Scientist: The target is a DUF6884 domain-containing protein.

Target sequence: MQKHLILMACSATKAATAAPAFELYQGVMYSTFRANAPATLPAVVILSAKHGFLTAEQVVEPYEQRMTEARADEMLAELPDFDAIEWPAGVRSILLAGGKAYRRVMRAAIERRIELGLLDRDVTIKQTAGGIGYQRAQLGAYLRDIGRLNAGDISFVRCGSCDNMTPYTPPYPIDQCLCAECDRIVGEMRKAGEL

Starting binder: SEEQVKKLKKEIKKLAIKMLKKFVKEHPDASPKQEKRFFVKLFMKVVQIVPKNPDLSEKETRKLFKYLRELKKRIKVYIYEQKKKYRKEKKKQ

A model of the two together, with the target as the first chain:
Amino acid sequence: MQKHLILMACSATKAATAAPAFELYQGVMYSTFRANAPATLPAVVILSAKHGFLTAEQVVEPYEQRMTEARADEMLAELPDFDAIEWPAGVRSILLAGGKAYRRVMRAAIERRIELGLLDRDVTIKQTAGGIGYQRAQLGAYLRDIGRLNAGDISFVRCGSCDNMTPYTPPYPIDQCLCAECDRIVGEMRKAGEL
Amino acid sequence: SEEQVKKLKKEIKKLAIKMLKKFVKEHPDASPKQEKRFFVKLFMKVVQIVPKNPDLSEKETRKLFKYLRELKKRIKVYIYEQKKKYRKEKKKQ
Repeated sequence: MQKHLILMACSATKAATAAPAFELYQGVMYSTFRANAPATLPAVVILSAKHGFLTAEQVVEPYEQRMTEARADEMLAELPDFDAIEWPAGVRSILLAGGKAYRRVMRAAIERRIELGLLDRDVTIKQTAGGIGYQRAQLGAYLRDIGRLNAGDISFVRCGSCDNMTPYTPPYPIDQCLCAECDRIVGEMRKAGEL
Repeated sequence: SEEQVKKLKKEIKKLAIKMLKKFVKEHPDASPKQEKRFFVKLFMKVVQIVPKNPDLSEKETRKLFKYLRELKKRIKVYIYEQKKKYRKEKKKQ
């Protein structure tokens, strides 16, 4: 069960070539995330000014598209087309990490998912605000709070195969856990003699 | 030891490249499901190698799986580029 989700705005600073989305975006908020990441990582969903919502692992090409208020309006008008990925189940806390135009789209996506029954109405919503220095401090604090709340208890790990956040299954080593879907695929492959 | 970690990284990379060449040849326009199966197989083959080595500490084992994670990122990009190239070549026909 994923309790914490961070919706991260993309960044203007990008890698020169295609990369997984979390690696593509190289702005200071992403550096702040890496510097403050707890042992048990929260789930991350990225809002791209071009593509809409992305998983952190999706391969994306560099692009030029600013999230202006007008662009946010365009996304809001066609929100289901821009909010087409699955978010983790069981989310209780969401941080909206980005500027005003990004947060407008993020809030609308949250409301849409509440209306569809995909998010609990009682989910705690926090947001970054102010200039980039304040936003970095707020993101860092949120990440450190996750670390303090999860101290001494590892609840989620990255799936060893697909890297999606998955519930930790003791006594497996942290780096060798598989999500349910990848575990099912292992079973299929063993039955077929492919392993 | 650092020598064993370096040796195993080389072994993992060699395995991954061999599997990747075969995968791209067999699936030049791989579906998301086919890609997922590739990574499951790669992960399981590494699980057969790294944890079975009695000379590795827990810290060293984590280093190798961290290396595998970084390697998978590069493989994802490679597969993406190969599919893009294949689709472009197919349109010219």

Colleague: All structures and effects on binding here are computational predictions, not laboratory measurements.

Scientist: How does the binder replacement E81K fare?

Colleague: The calculation is indifferent to it, so the starting design remains the template, the best design so far and the one we compare against. E81, in the binder's third helix, only grazes target A18, and lysine grazes target T17 instead. Such a marginal position seems to tolerate either charge.

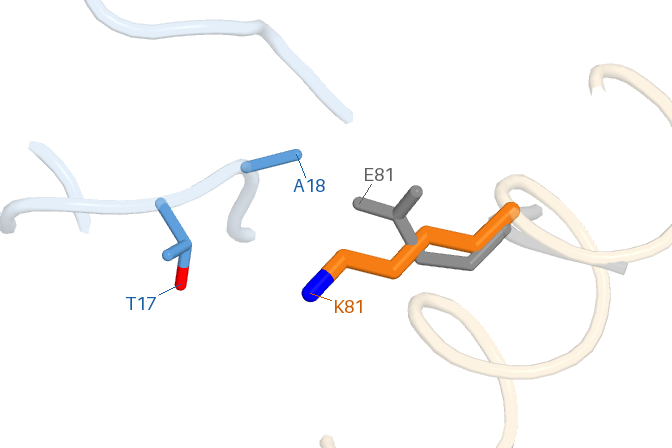
E81K near target T17 and A18, with the old side chain in gray, the new one in orange and target residues in blue. Each close-up shows one of several predicted models, with close polar atoms joined by dashes; some don't hold up in repeat predictions, and the text doesn't count them.

Scientist: What about P51N, in the second helix?

Colleague: It is neither favored nor disfavored, and proline stays. P51 lightly brushes target Q176, while asparagine finds no lasting partner. Binder V40 also loses its contact with target M189, at no evident net cost.

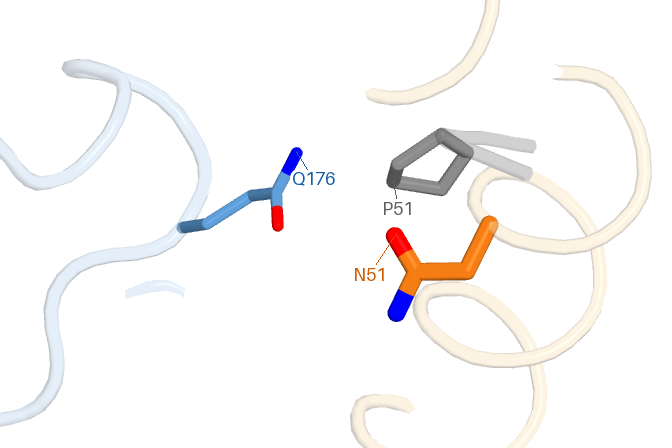
P51N beside target Q176.

Scientist: And K41E, in the same helix?

Colleague: The calculation favors this variant, which becomes the template. Lysine rests against target M189, whereas glutamate only skims M189 and L195. Elsewhere, binder K76 gains a hydrogen bond to the backbone of target C162, and binder K36 loses contact with target C182. These contacts don't clearly explain the gain. One possibility is that a lysine-rich binder benefits from shedding some positive charge.

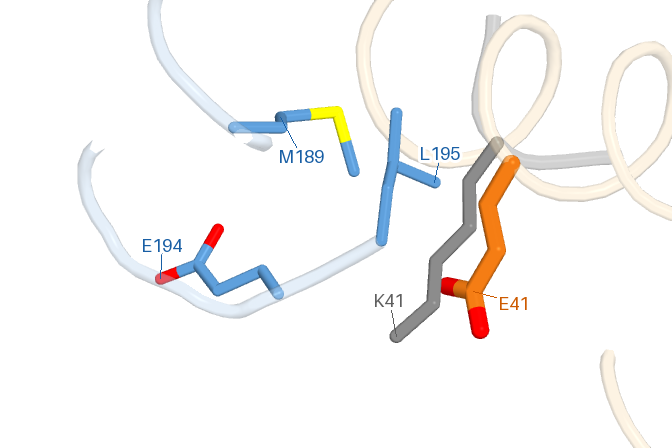
K41E with target M189, E194 and L195.

Scientist: What happens with F65K, in the third helix?

Colleague: It is strongly disfavored. The phenylalanine lies against target loop residues D175 and Q176, and with lysine there the binder can no longer be placed reliably on the target. A positive charge near an aspartate might look attractive, but it apparently cannot stand in for the broad face of the ring.

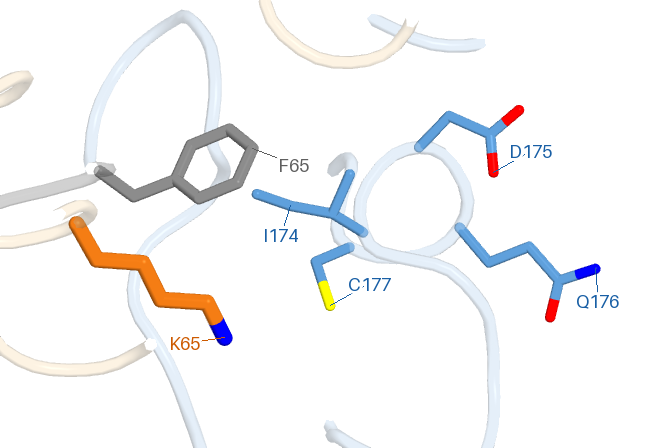
F65K beside target I174, D175, Q176 and C177.

Scientist: And the opposite charge, F65E?

Colleague: That too is heavily disfavored by the calculation. The ring that meets target D175 and Q176 is gone, and the binding arrangement is again uncertain. Repulsion from D175 could contribute, but since both charges fare badly, loss of the ring is the simpler inference.

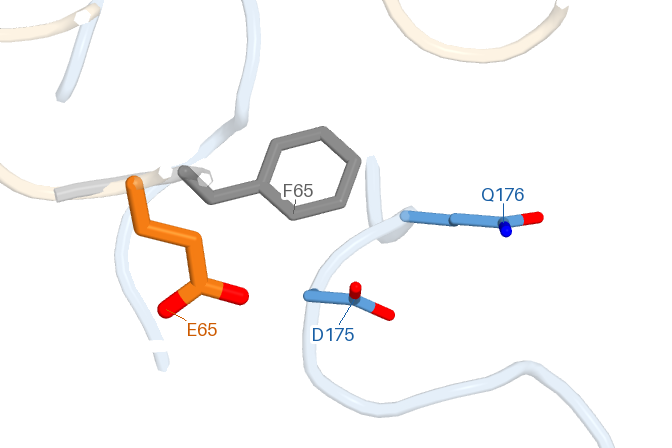
F65E beside target D175 and Q176.

Scientist: How about F65V?

Colleague: The calculation disfavors it by a wide margin, so the template keeps F65. Once more there is no dependable model of the complex from which to read new contacts. Valine is nonpolar but short and branched. Together, these variants suggest that covering target D175 and Q176 takes a large, flat side chain, and that being hydrophobic is not enough.

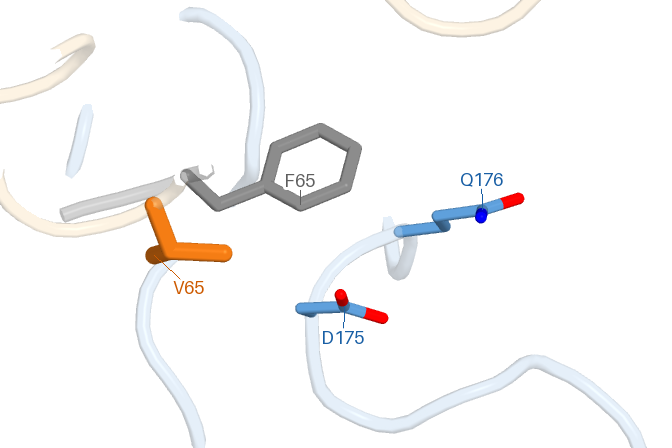
F65V beside target D175 and Q176.

Scientist: Back in the second helix, what does V40H do?

Colleague: It comes out strongly disfavored, and valine stays. V40 nestles among C182, I185, V186 and M189 on a target helix, while its backbone hydrogen-bonds to target S161. Histidine retains all of this and adds packing and another hydrogen bond with S161, so lost contacts are not the explanation. More likely, a bulkier, polar ring is costly to bury in a nonpolar patch that suits valine.

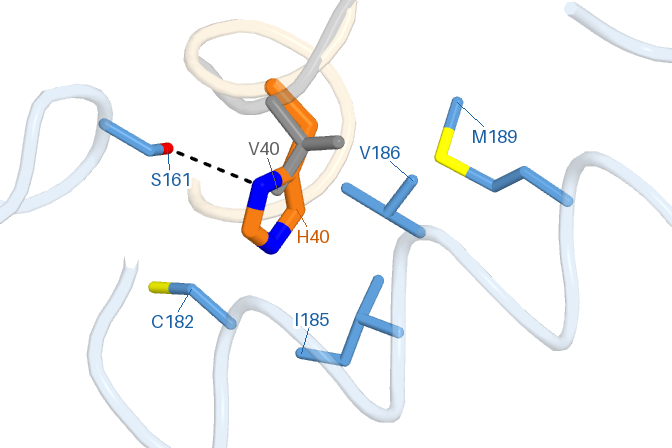
V40H among target S161, C182, I185, V186 and M189.

Scientist: What of K84Y, far along the third helix?

Colleague: The calculation disfavors it, so lysine is retained. K84 forms a salt bridge with target E61, while the neutral tyrosine makes no persistent contact. Among other shifts, binder K76 loses its hydrogen bond to the backbone of target C162. The missing charge pair is the most direct candidate for the decline.

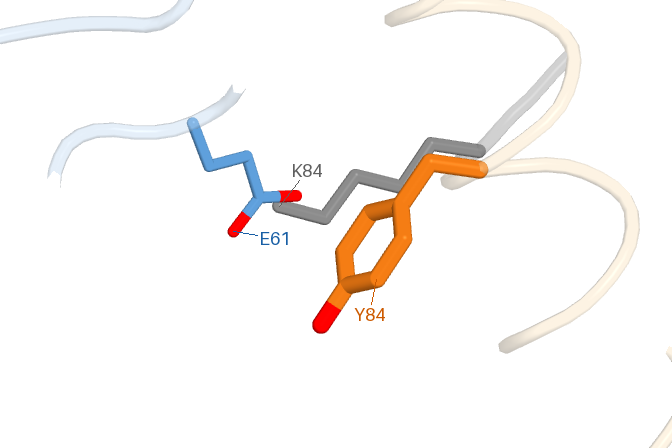
K84Y near target E61.

Scientist: How does K66E compare?

Colleague: This replacement is favored and joins K41E in the template. Neither lysine nor glutamate at this third-helix position engages the target consistently, and the only change elsewhere is that binder K36 loses its packing against target E181. The interface therefore offers no explanation. Glutamate might ease repulsion among the binder's own positive side chains, but that is conjecture.

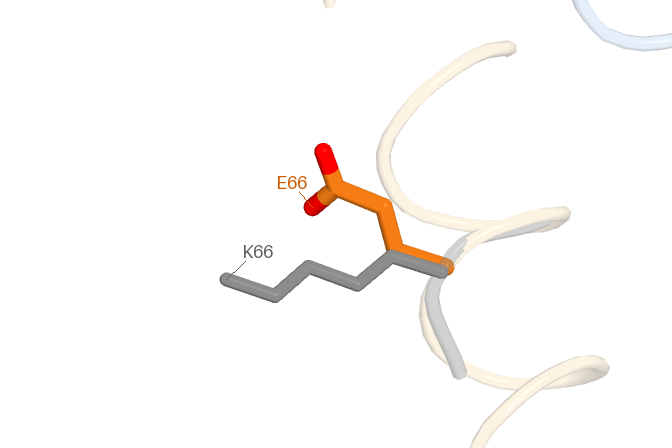
K66E, with no target residue close enough to be drawn.

Scientist: And R37N, in the second helix?

Colleague: Disfavored by the calculation, so R37 stays. Arginine leans on target M189 and reaches target E194 to form a salt bridge. The shorter, neutral asparagine keeps only the M189 contact, and binder R69 also loses contact with target D163. The lost bridge is a tempting explanation, though this variant alone cannot establish it.

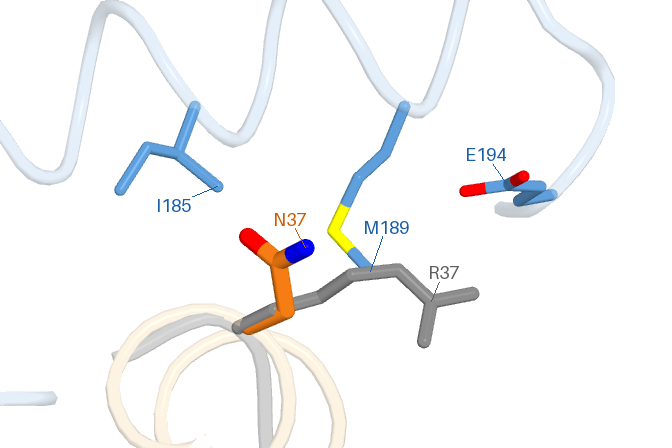
R37N with target I185, M189 and E194.

Scientist: What comes of K76R, in the third helix?

Colleague: The calculation favors it, and it is carried into the template. Lysine forms a salt bridge with target D163 and a hydrogen bond to the backbone of target C162. Arginine preserves both, settles against D163 and adds a salt bridge to target E57. Binder K36 also regains its packing against target E181. Arginine's wide guanidinium group can donate hydrogen bonds in several directions, which probably suits a site between acidic side chains.

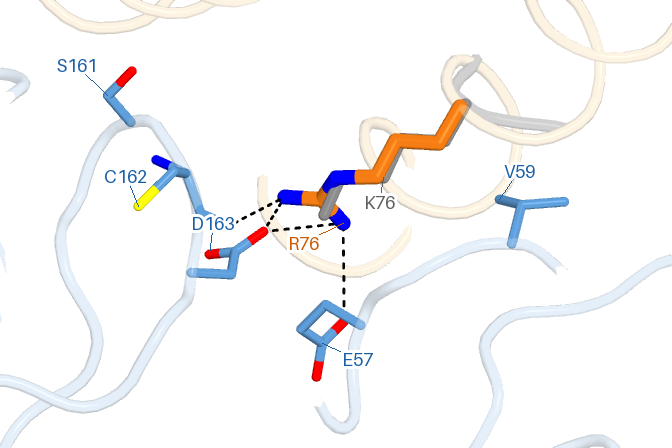
K76R with target E57, V59, S161, C162 and D163.

Scientist: One helical turn further on, what about Y80A?

Colleague: That variant is sharply disfavored, and tyrosine is kept. Y80 spreads across target A18, V59 and E61 and hydrogen-bonds to E61. Alanine scarcely reaches V59. The ring and its hydroxyl disappear together, so their contributions can't be separated, but the side chain as a whole looks like an anchor.

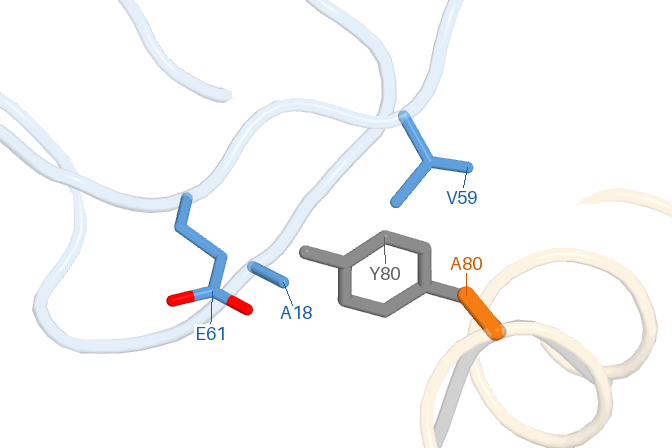
Y80A facing target A18, V59 and E61.

Scientist: How is R69H judged?

Colleague: It is favored by the calculation and gives the new template. In the third helix, R69 forms a salt bridge with target E57 and touches target D163, but it also presses against the positively charged target R158. Histidine gives up the bridge, stays in contact with R158 and D163, and hydrogen-bonds to D163. Being mostly neutral, it plausibly relieves the repulsion while still offering a polar partner.

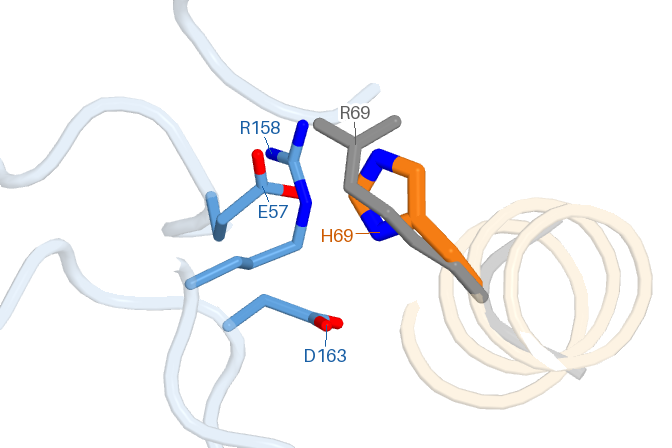
R69H with target E57, R158 and D163.

Scientist: What does V77W do in that helix?

Colleague: The calculation strongly disfavors it, leaving valine in place. V77 sits against target V59, whereas tryptophan, for all its size, holds no stable contact. Other contacts rearrange: binder H69 and R76 gain hydrogen bonds, but binder K73 leaves target P20 and binder K33 loses its salt bridge with target E188. The large ring may not fit, nudging the binder out of position.

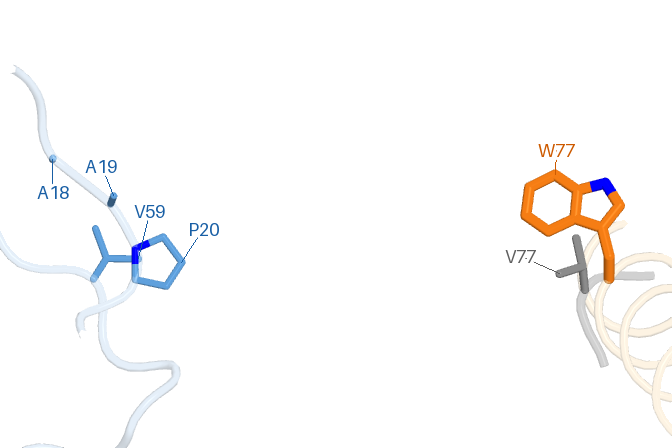
V77W near target A18, A19, P20 and V59.

Scientist: And R37E?

Colleague: The calculation has no real preference, so the template is unchanged. Here R37 forms salt bridges with target E188 and E194. Glutamate loses both and sits near the like-charged E194, although it still touches target M189, and binder F39 gains a backbone hydrogen bond to target S161. The bridges thus appear dispensable, which undercuts the easy explanation for R37N. The contacts don't settle why glutamate is tolerated and asparagine is not.

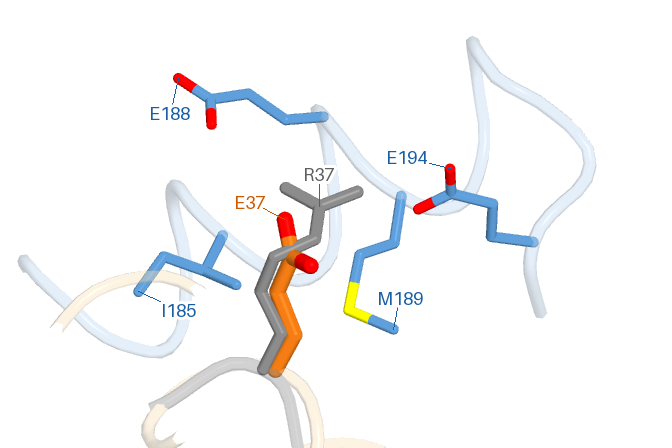
R37E with target I185, E188, M189 and E194.

Scientist: What is the result for H69D?

Colleague: It is heavily disfavored, and histidine stays. Aspartate gains a salt bridge with target R158, but trades the hydrogen bond to target D163 for a close approach of negative charges. Among other changes, binder R76 loses its bridge to target E57. Arginine and aspartate at binder position 69 each meet a like charge, which may be why histidine is preferred to both.

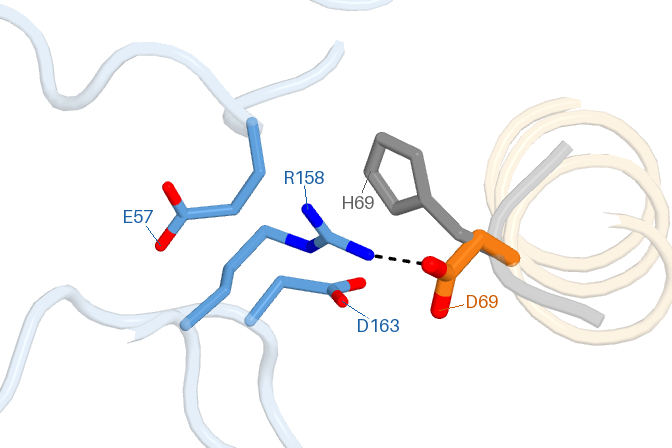
H69D with target E57, R158 and D163.

Scientist: Which design comes out best overall?

Colleague: The one carrying K41E+K66E+R69H+K76R. The calculation strongly favors it over the starting binder, and its interface is predicted with confidence.

Final binder: SEEQVKKLKKEIKKLAIKMLKKFVKEHPDASPKQEKRFFVELFMKVVQIVPKNPDLSEKETRKLFEYLHELKKRIRVYIYEQKKKYRKEKKKQ

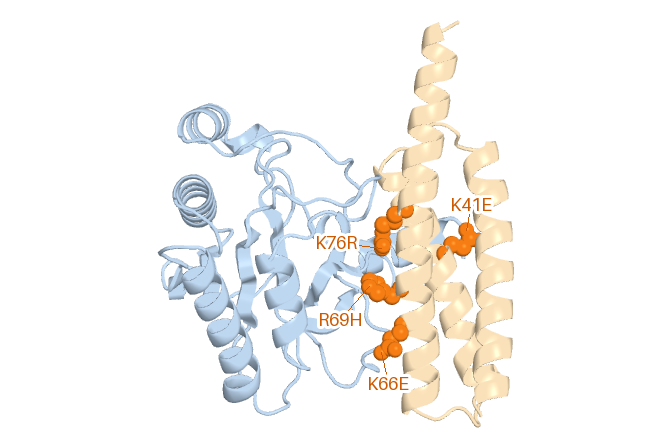
The whole final complex, with the target in pale blue, the binder in pale orange and the side chains of K41E+K66E+R69H+K76R as orange spheres.

Scientist: So what does this target want from a binder?

Colleague: The predictions favor well-fitted nonpolar and aromatic anchors along the binder's second and third helices. That means a compact valine at 40 for target C182, I185, V186 and M189, phenylalanine at 65 over target D175 and Q176, a small side chain at 77 by target V59, and tyrosine at 80 across target A18, V59 and E61. Binder F43, M44, K72 and K73 also line the modelled interface, though no variant tests them.

Around those anchors, the predictions favor polar groups matched to all their neighbors: arginine at binder 76 between target E57 and D163, lysine at 84 for target E61, and histidine at 69, where target R158 and D163 present opposite charges. Glutamate is preferred to lysine at the binder's peripheral positions 41 and 66, for reasons the contacts leave open.

For predicted binding, avoid stripping the rings from binder 65 or 80, putting bulky rings at 40 or 77, losing the charge at 84, or placing asparagine at 37. At 69, avoid a full charge that attracts one target neighbor while repelling the other.